# Side-chain changes in a nanobody directed at a fimbrin calponin-homology domain

The target, a calponin-homology domain of Dictyostelium discoideum fimbrin: PIADADIVNWTNSKLSAAGKKQISGFKDSTISTGIPILDVIEAVRPGSVDPALVATSGSAEDNLLNAKLAVSTARKVGAVVFALPEDIVEVKPKMVLTLFASLWQVEM

The starting binder, a nanobody of 119 residues: QWQLVESGGGLVQAGGSLRLSCTASGFTLSNADLGWYRQTAGNEREWVAFIFLVIGSIYADSVKGRFTISRDNAKNTVYLQMNSLKPEDTAVYYCVAAVVLGGESYSYWGQGTPVTVSS

Structure prediction before any mutation:
Amino acid sequence: PIADADIVNWTNSKLSAAGKKQISGFKDSTISTGIPILDVIEAVRPGSVDPALVATSGSAEDNLLNAKLAVSTARKVGAVVFALPEDIVEVKPKMVLTLFASLWQVEM
Amino acid sequence: QWQLVESGGGLVQAGGSLRLSCTASGFTLSNADLGWYRQTAGNEREWVAFIFLVIGSIYADSVKGRFTISRDNAKNTVYLQMNSLKPEDTAVYYCVAAVVLGGESYSYWGQGTPVTVSS
Repeated sequence: PIADADIVNWTNSKLSAAGKKQISGFKDSTISTGIPILDVIEAVRPGSVDPALVATSGSAEDNLLNAKLAVSTARKVGAVVFALPEDIVEVKPKMVLTLFASLWQVEM
Repeated sequence: QWQLVESGGGLVQAGGSLRLSCTASGFTLSNADLGWYRQTAGNEREWVAFIFLVIGSIYADSVKGRFTISRDNAKNTVYLQMNSLKPEDTAVYYCVAAVVLGGESYSYWGQGTPVTVSS
């Protein structure tokens, strides 16, 4: 079995190696932008995320577009995604946890 | 054609045990990531346990130490051993399998098996 903290630590190792902000955990409000997830996907599979498609305004509409991109891109790189884009925007910790765990599985 | 069929649910007294089974037909579980979710009346579904091919298993905090997920590839089956059951564990339990086809993941859900834990 793996602990929730192991998943957070792995996620932050990918973010730090890419020069990106770390998350404080699965309740971190920055997750609502979709950007931390997209950054981890890109770190796991370089070239998978087109930066021109990532919206940075922070608006609810742009956050949802990023979340949709994150879900579709995670699936395209082979990660198990049960989270809805709305679960990301609303930062539902249980759903976010499973998404990061599945990205860890893809790297392995 | 591709199906996941759960079994083993039912009524059990608090403190008791049940083993849920989920068998795939039409596809092989040996290369799938597997899990169990549950849904209580009027609530969103919540994950219970996943078993990943490489990184192992994870459990929700509410079930750690009481539930164990395992797989038997020869029987094309995933299990959830549920010990020390509490009334709060009452839910419909769903098994899920995710497979990678052409580099992309796809998920399949069972129809669910109800578990009732009486006090």

All structures and binding outcomes here were predicted by computation, and none was measured. Residues are numbered sequentially along each chain, without an antibody numbering scheme.

The target site included a loop from Gly78 to Phe82, the helical Arg75 and Lys76 just before it, a helix running through Lys94 and Gln105, and the N-terminus. In the starting model, the binder's CDR3 lay along the loop, while CDR2 reached the helix and the N-terminus. Each candidate was one mutation of the best design so far, called the working design.

## Tyrosine 59 to lysine

For tyrosine 59 to lysine, in CDR2, the prediction was that binding held about level. The tyrosine had rested against target Pro1, whereas the lysine found no lasting partner. Other contacts appeared, including a hydrogen bond from binder Asp33 to target Gln105, so the loss may have been minor or offset. Tyr59 was kept.

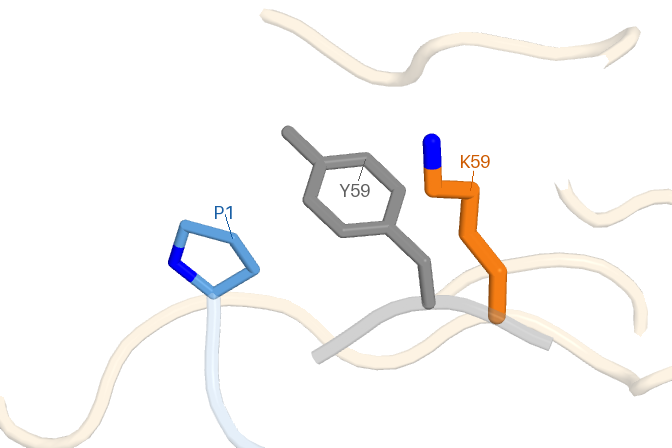
Tyrosine 59 to lysine near target Pro1, with the old side chain gray, the new one orange and the target blue. Only one of the repeated predictions is pictured each time, with dashes for its possible hydrogen bonds; the text goes by what most predictions agree on, which may be fewer bonds.

## Valine 54 to isoleucine

With valine 54 changed to isoleucine, the target was predicted to be engaged far better than by the working design. This CDR2 valine had touched target Gln105 and Met108, its backbone hydrogen bonding to Gln105. The pose shifted, and isoleucine packed against target Ile2, Ala101 and Gln105 and paired its backbone with that of Ile2.

The extra carbon plausibly helped bridge nonpolar surfaces on the N-terminus and the helix, though contacts also changed elsewhere, with binder Trp47 gaining target Met95 and losing Leu97. This candidate became the working design.

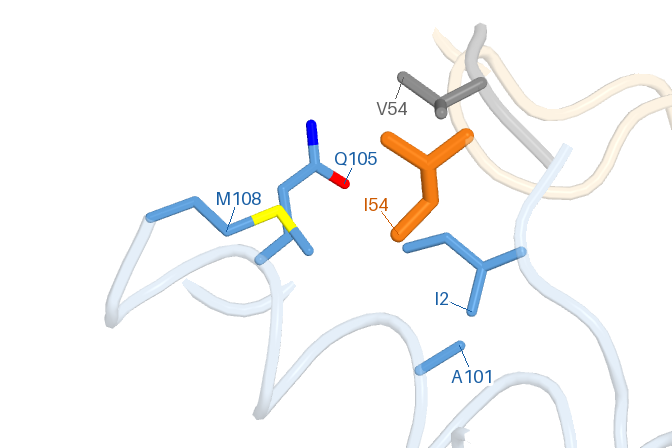
Valine 54 to isoleucine among target Ile2, Ala101, Gln105 and Met108, with the old binder laid onto the new pose.

## Aspartate 33 to leucine

The aspartate 33 to leucine candidate was computed to bind far less tightly than the working design. At this CDR1 position both side chains lay against target Val80 and Phe82, but binder Phe52 lost its contact with Phe82. Leucine might seem suited to such nonpolar partners, yet it may have disturbed the packing around them. Asp33 stayed.

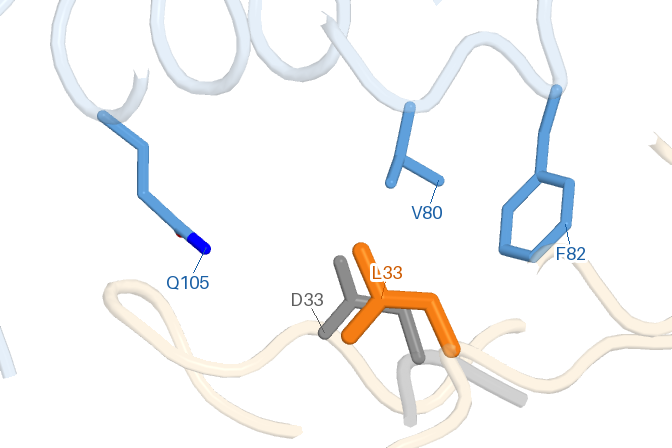
Aspartate 33 to leucine beside target Val80, Phe82 and Gln105.

## Glutamate 104 to aspartate

Applied to the working design, glutamate 104 to aspartate disfavored predicted binding. The CDR3 glutamate had packed against target Lys76, while aspartate only grazed Arg75, Lys76 and Gly78. Since the charge was unchanged, the shorter reach was the likely cost. Glu104 was retained.

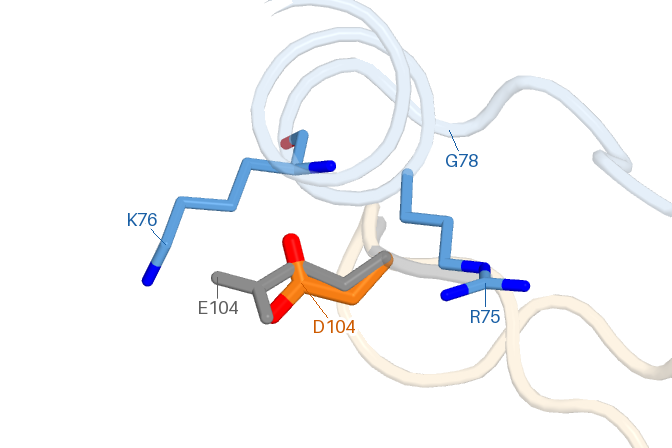
Glutamate 104 to aspartate beside target Arg75, Lys76 and Gly78.

## Serine 107 to valine

The serine 107 to valine candidate was expected to bind more tightly than the working design. The CDR3 serine had scarcely reached target Arg75, Val81 and Phe82, but valine settled against Phe82. A branched hydrocarbon probably covered that aromatic ring better than a small polar group could. Val107 joined Ile54 in the working design.

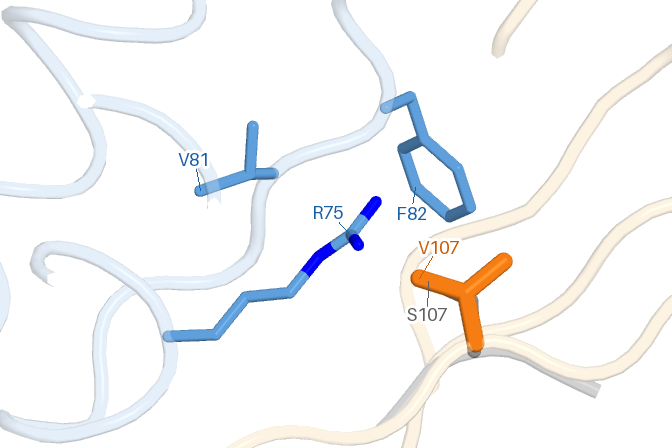
Serine 107 to valine beside target Arg75, Val81 and Phe82.

## Aspartate 33 to phenylalanine

Aspartate 33 to phenylalanine gave a worse predicted binder. The ring kept the aspartate's contacts with target Val80 and Phe82 and added Gln105, while binder Ile54 reached target Met108. These gains did not explain the decline, although, as with leucine, a small charged group had become a larger nonpolar one. The mutation was dropped.

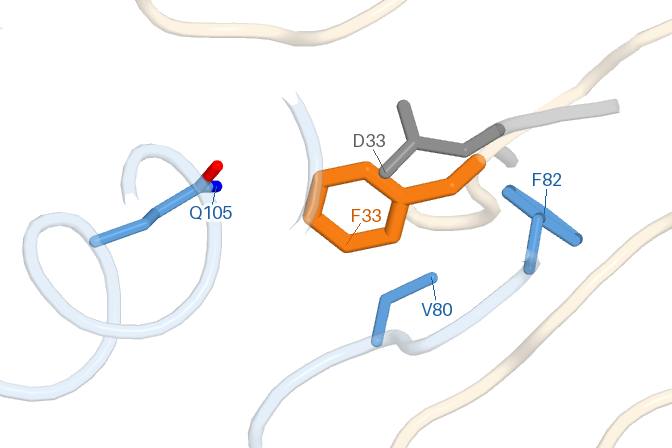
Aspartate 33 to phenylalanine beside target Val80, Phe82 and Gln105.

## Phenylalanine 50 to lysine

For phenylalanine 50 to lysine, the predicted consequence was much worse binding. The CDR2 phenylalanine had packed against target Phe82 and Met95. The lysine candidate could not be placed reliably, so its contacts were unknown, but a charge would presumably be costly to bury against those nonpolar residues. Phe50 remained.

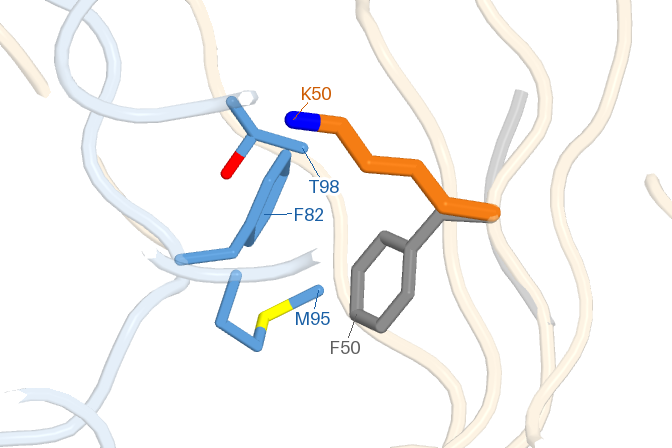
Phenylalanine 50 to lysine, laid onto the earlier design's pose, near target Phe82, Met95 and Thr98.

## Isoleucine 58 to leucine

With isoleucine 58 changed to leucine, the modelled binder engaged the target less well than the working design. The CDR2 isoleucine had only brushed target Lys94, Met95 and Thr98. Leucine packed against Lys94, but the binder's framework Tyr37 lost contact with target Leu84 and a hydrogen bond to Asp87. Those losses may have outweighed the local gain, and Ile58 was kept.

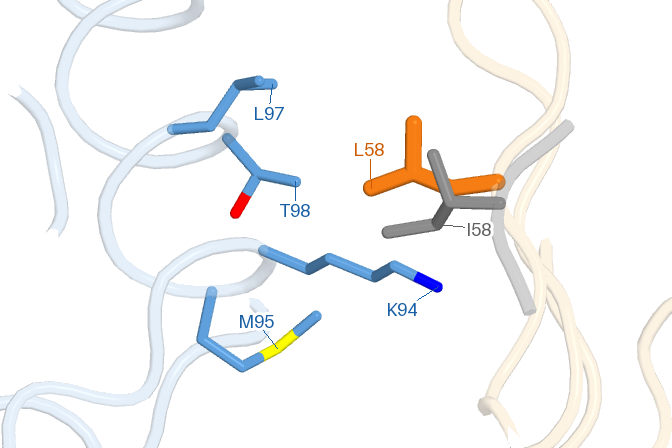
Isoleucine 58 to leucine beside target Lys94, Met95, Leu97 and Thr98.

## Tyrosine 59 to threonine

The tyrosine 59 to threonine candidate was computed to bind about as tightly as the working design. In the current pose, binder Tyr59 hydrogen bonded to target Lys94 through its backbone, and threonine did likewise. The ring therefore seemed dispensable, but the working design stayed as it was.

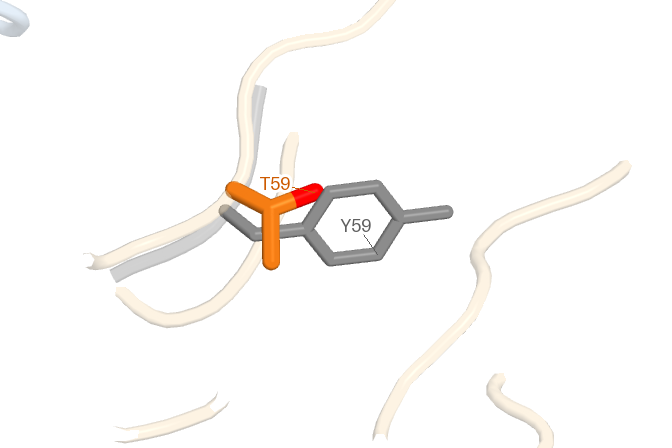
Tyrosine 59 to threonine, with no target residue close enough to be drawn.

## Tyrosine 59 to glutamine

Applied to the working design, tyrosine 59 to glutamine was roughly neutral for predicted binding. The backbone hydrogen bond to target Lys94 survived, and binder Ile58 gained contact with that lysine. Together with the lysine and threonine candidates, this suggested that the side chain at 59 mattered little. Tyrosine was again retained.

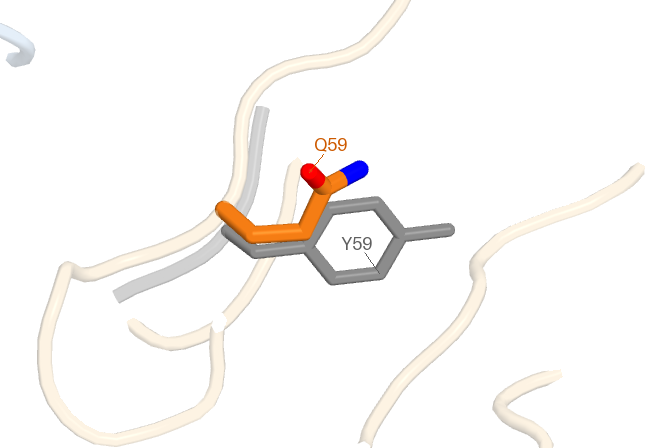
Tyrosine 59 to glutamine, with no target residue near enough to appear.

## Serine 105 to glycine

The serine 105 to glycine candidate was expected to bind far more weakly than the working design. This CDR3 serine had paired backbones with target Arg75, hydrogen bonded to the backbone of Ala79 and packed against Val80. Glycine kept only the Arg75 bond. Removing the side chain probably loosened the hold on the target loop, and glycine's flexibility may have added to the cost. Ser105 stayed in the binder.

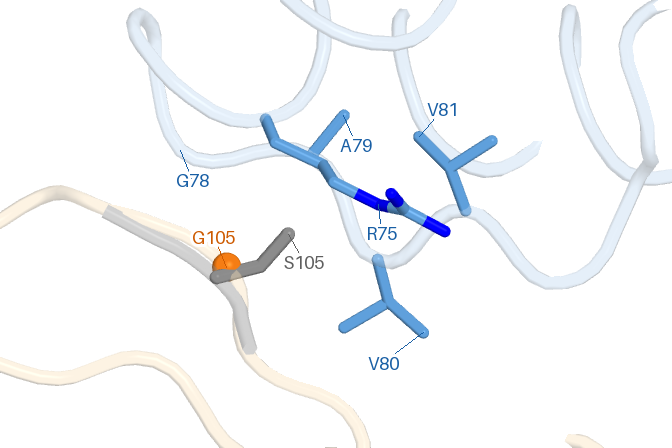
Serine 105 to glycine beside target Arg75, Ala79 and Val80.

## Aspartate 33 to tyrosine

Aspartate 33 to tyrosine made a worse binder in the prediction. Tyrosine preserved the contacts with target Val80 and Phe82 and added a hydrogen bond to Gln105, so the contacts offered no clear cause. Leucine, phenylalanine and tyrosine had all fallen short, suggesting that aspartate's small size or its charge mattered. It was kept.

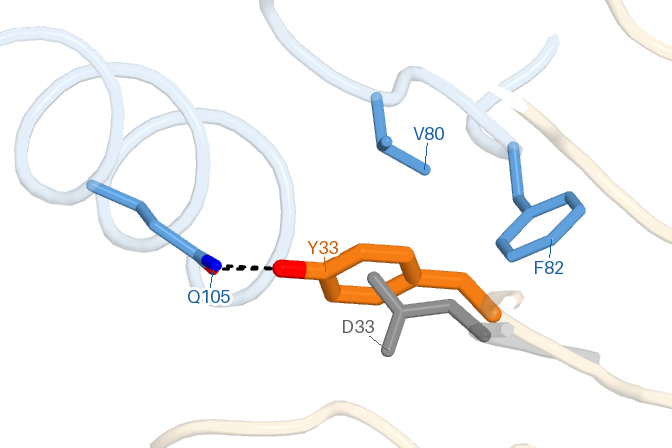
Aspartate 33 to tyrosine beside target Val80, Phe82 and Gln105.

## Isoleucine 54 to arginine

For isoleucine 54 to arginine, predicted binding worsened greatly. Arginine gave up the backbone pairing with target Ile2 and the packing against Ile2 and Ala101, instead meeting Gln105 and Met108 much as valine had. That resemblance supported the inference that isoleucine's advantage lay in its fit against Ile2 and Ala101. Ile54 was retained.

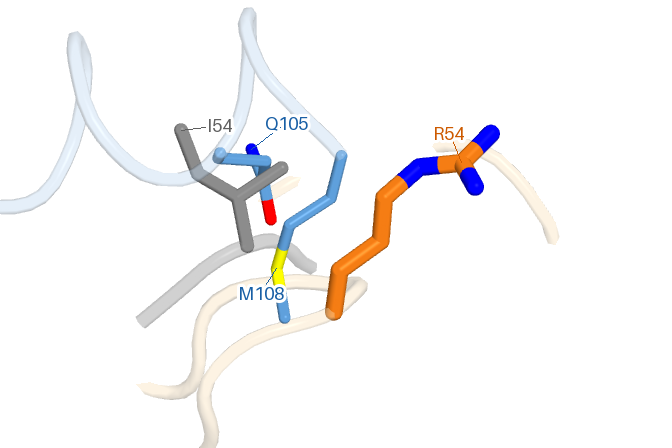
Isoleucine 54 to arginine near target Gln105 and Met108, with the old binder laid onto the new pose.

## Serine 105 to aspartate

With serine 105 changed to aspartate, predicted engagement was far worse than for the working design. Aspartate touched target Arg75, Ala79 and Val80 and hydrogen bonded to the backbone of Val81, but the serine's bonds to Arg75 and Ala79 were gone. Glycine had also lost the Ala79 bond, pointing to a role for the small hydroxyl, which can donate a hydrogen bond as a carboxylate cannot. The serine remained.

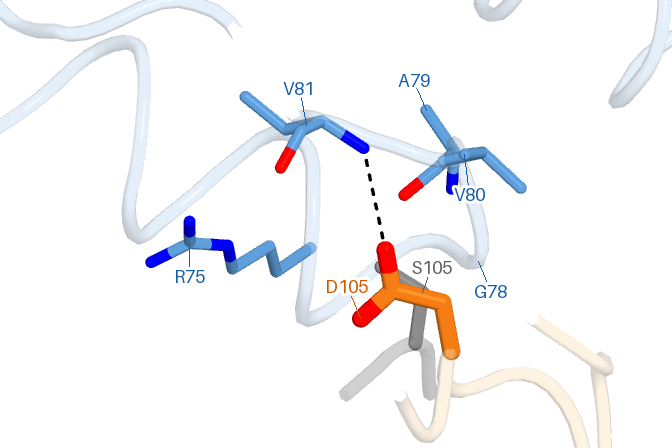
Serine 105 to aspartate beside target Arg75, Ala79, Val80 and Val81.

## Phenylalanine 50 to arginine

The phenylalanine 50 to arginine candidate was computed to bind far less tightly than the working design. As with lysine, no trustworthy arrangement of the complex emerged. A long cationic side chain seemed a poor substitute for the ring against target Phe82 and Met95, and the mutation was set aside.

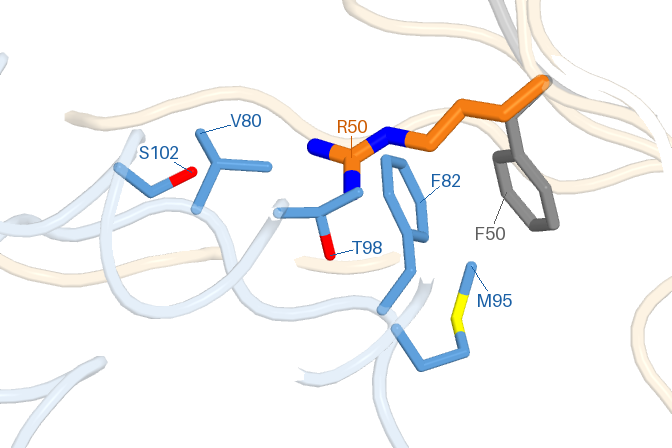
Phenylalanine 50 to arginine, laid onto the earlier design's pose, near target Val80, Phe82, Met95, Thr98 and Ser102.

## Glycine 56 to histidine

Applied to the working design, glycine 56 to histidine strongly favored predicted binding. The CDR2 glycine had made only glancing contact with target Pro1, whereas histidine hydrogen bonded to Asp4. Binder Ile54 also gained target Met108, and binder Ile55 gained target Ile7. The new bond and nearby packing apparently outweighed losses elsewhere, including the hydrogen bond from binder Tyr37 to the backbone of target Phe82. His56 entered the working design.

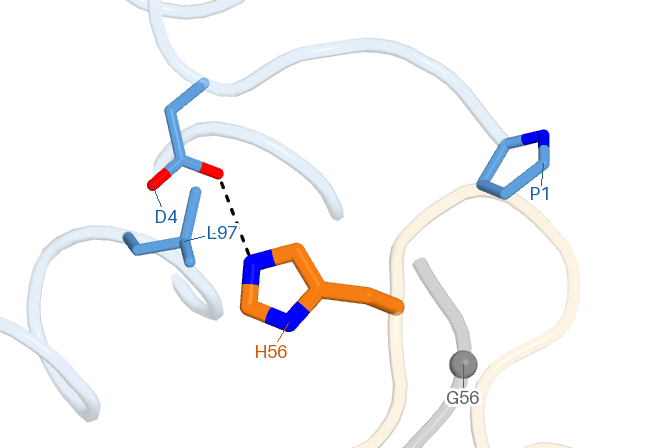
Glycine 56 to histidine beside target Pro1, Asp4 and Leu97.

## Phenylalanine 50 to serine

Phenylalanine 50 to serine gave a far worse predicted binder. Serine still touched target Phe82 but no longer reached Met95. Binder Ile54 also lost target Ala101, and binder Ile55 lost target Ile7 and Leu97. Because serine is neutral, charge alone could not account for all the results at position 50, and loss of the large nonpolar ring was the likelier common cause. Phe50 was kept.

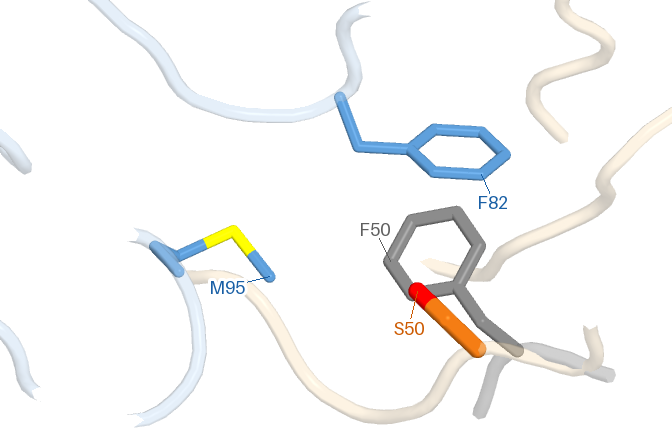
Phenylalanine 50 to serine beside target Phe82 and Met95.

## The resulting design and what the target wants

The best design combined valine 54 to isoleucine, glycine 56 to histidine and serine 107 to valine. It was predicted to bind far better than the start, with a confidently modelled interface.

Its sequence: QWQLVESGGGLVQAGGSLRLSCTASGFTLSNADLGWYRQTAGNEREWVAFIFLIIHSIYADSVKGRFTISRDNAKNTVYLQMNSLKPEDTAVYYCVAAVVLGGESYVYWGQGTPVTVSS

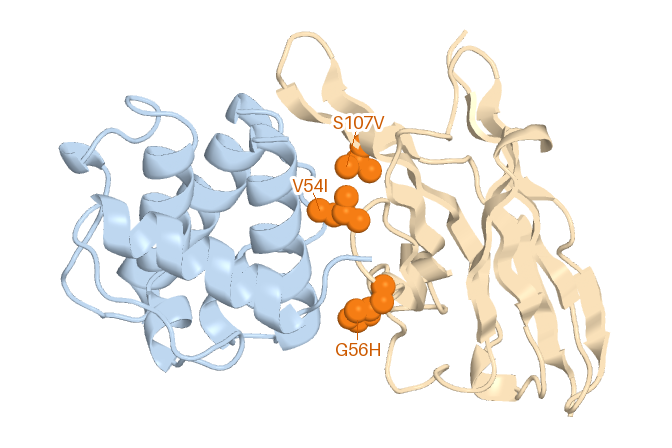
The whole final complex, with the target pale blue, the binder pale orange and the side chains that differ from the start as orange spheres.

The predictions favored nonpolar cover for target Phe82, with the ring of binder Phe50 also reaching target Met95 and a valine at binder position 107. Near the target's N-terminus, they favored isoleucine at binder position 54, against target Ile2 and Ala101, and histidine at 56 as a hydrogen-bond partner for target Asp4. In CDR3, they favored the small hydroxyl of Ser105 against the backbone of target Ala79, and a glutamate at 104 long enough to lie against target Lys76.

Binder position 59 tolerated every side chain tried. The predictions argued against polar or charged residues at 50, arginine at 54, glycine or aspartate at 105, a shorter acid at 104, leucine at 58, and larger uncharged replacements for Asp33, even those that added contacts.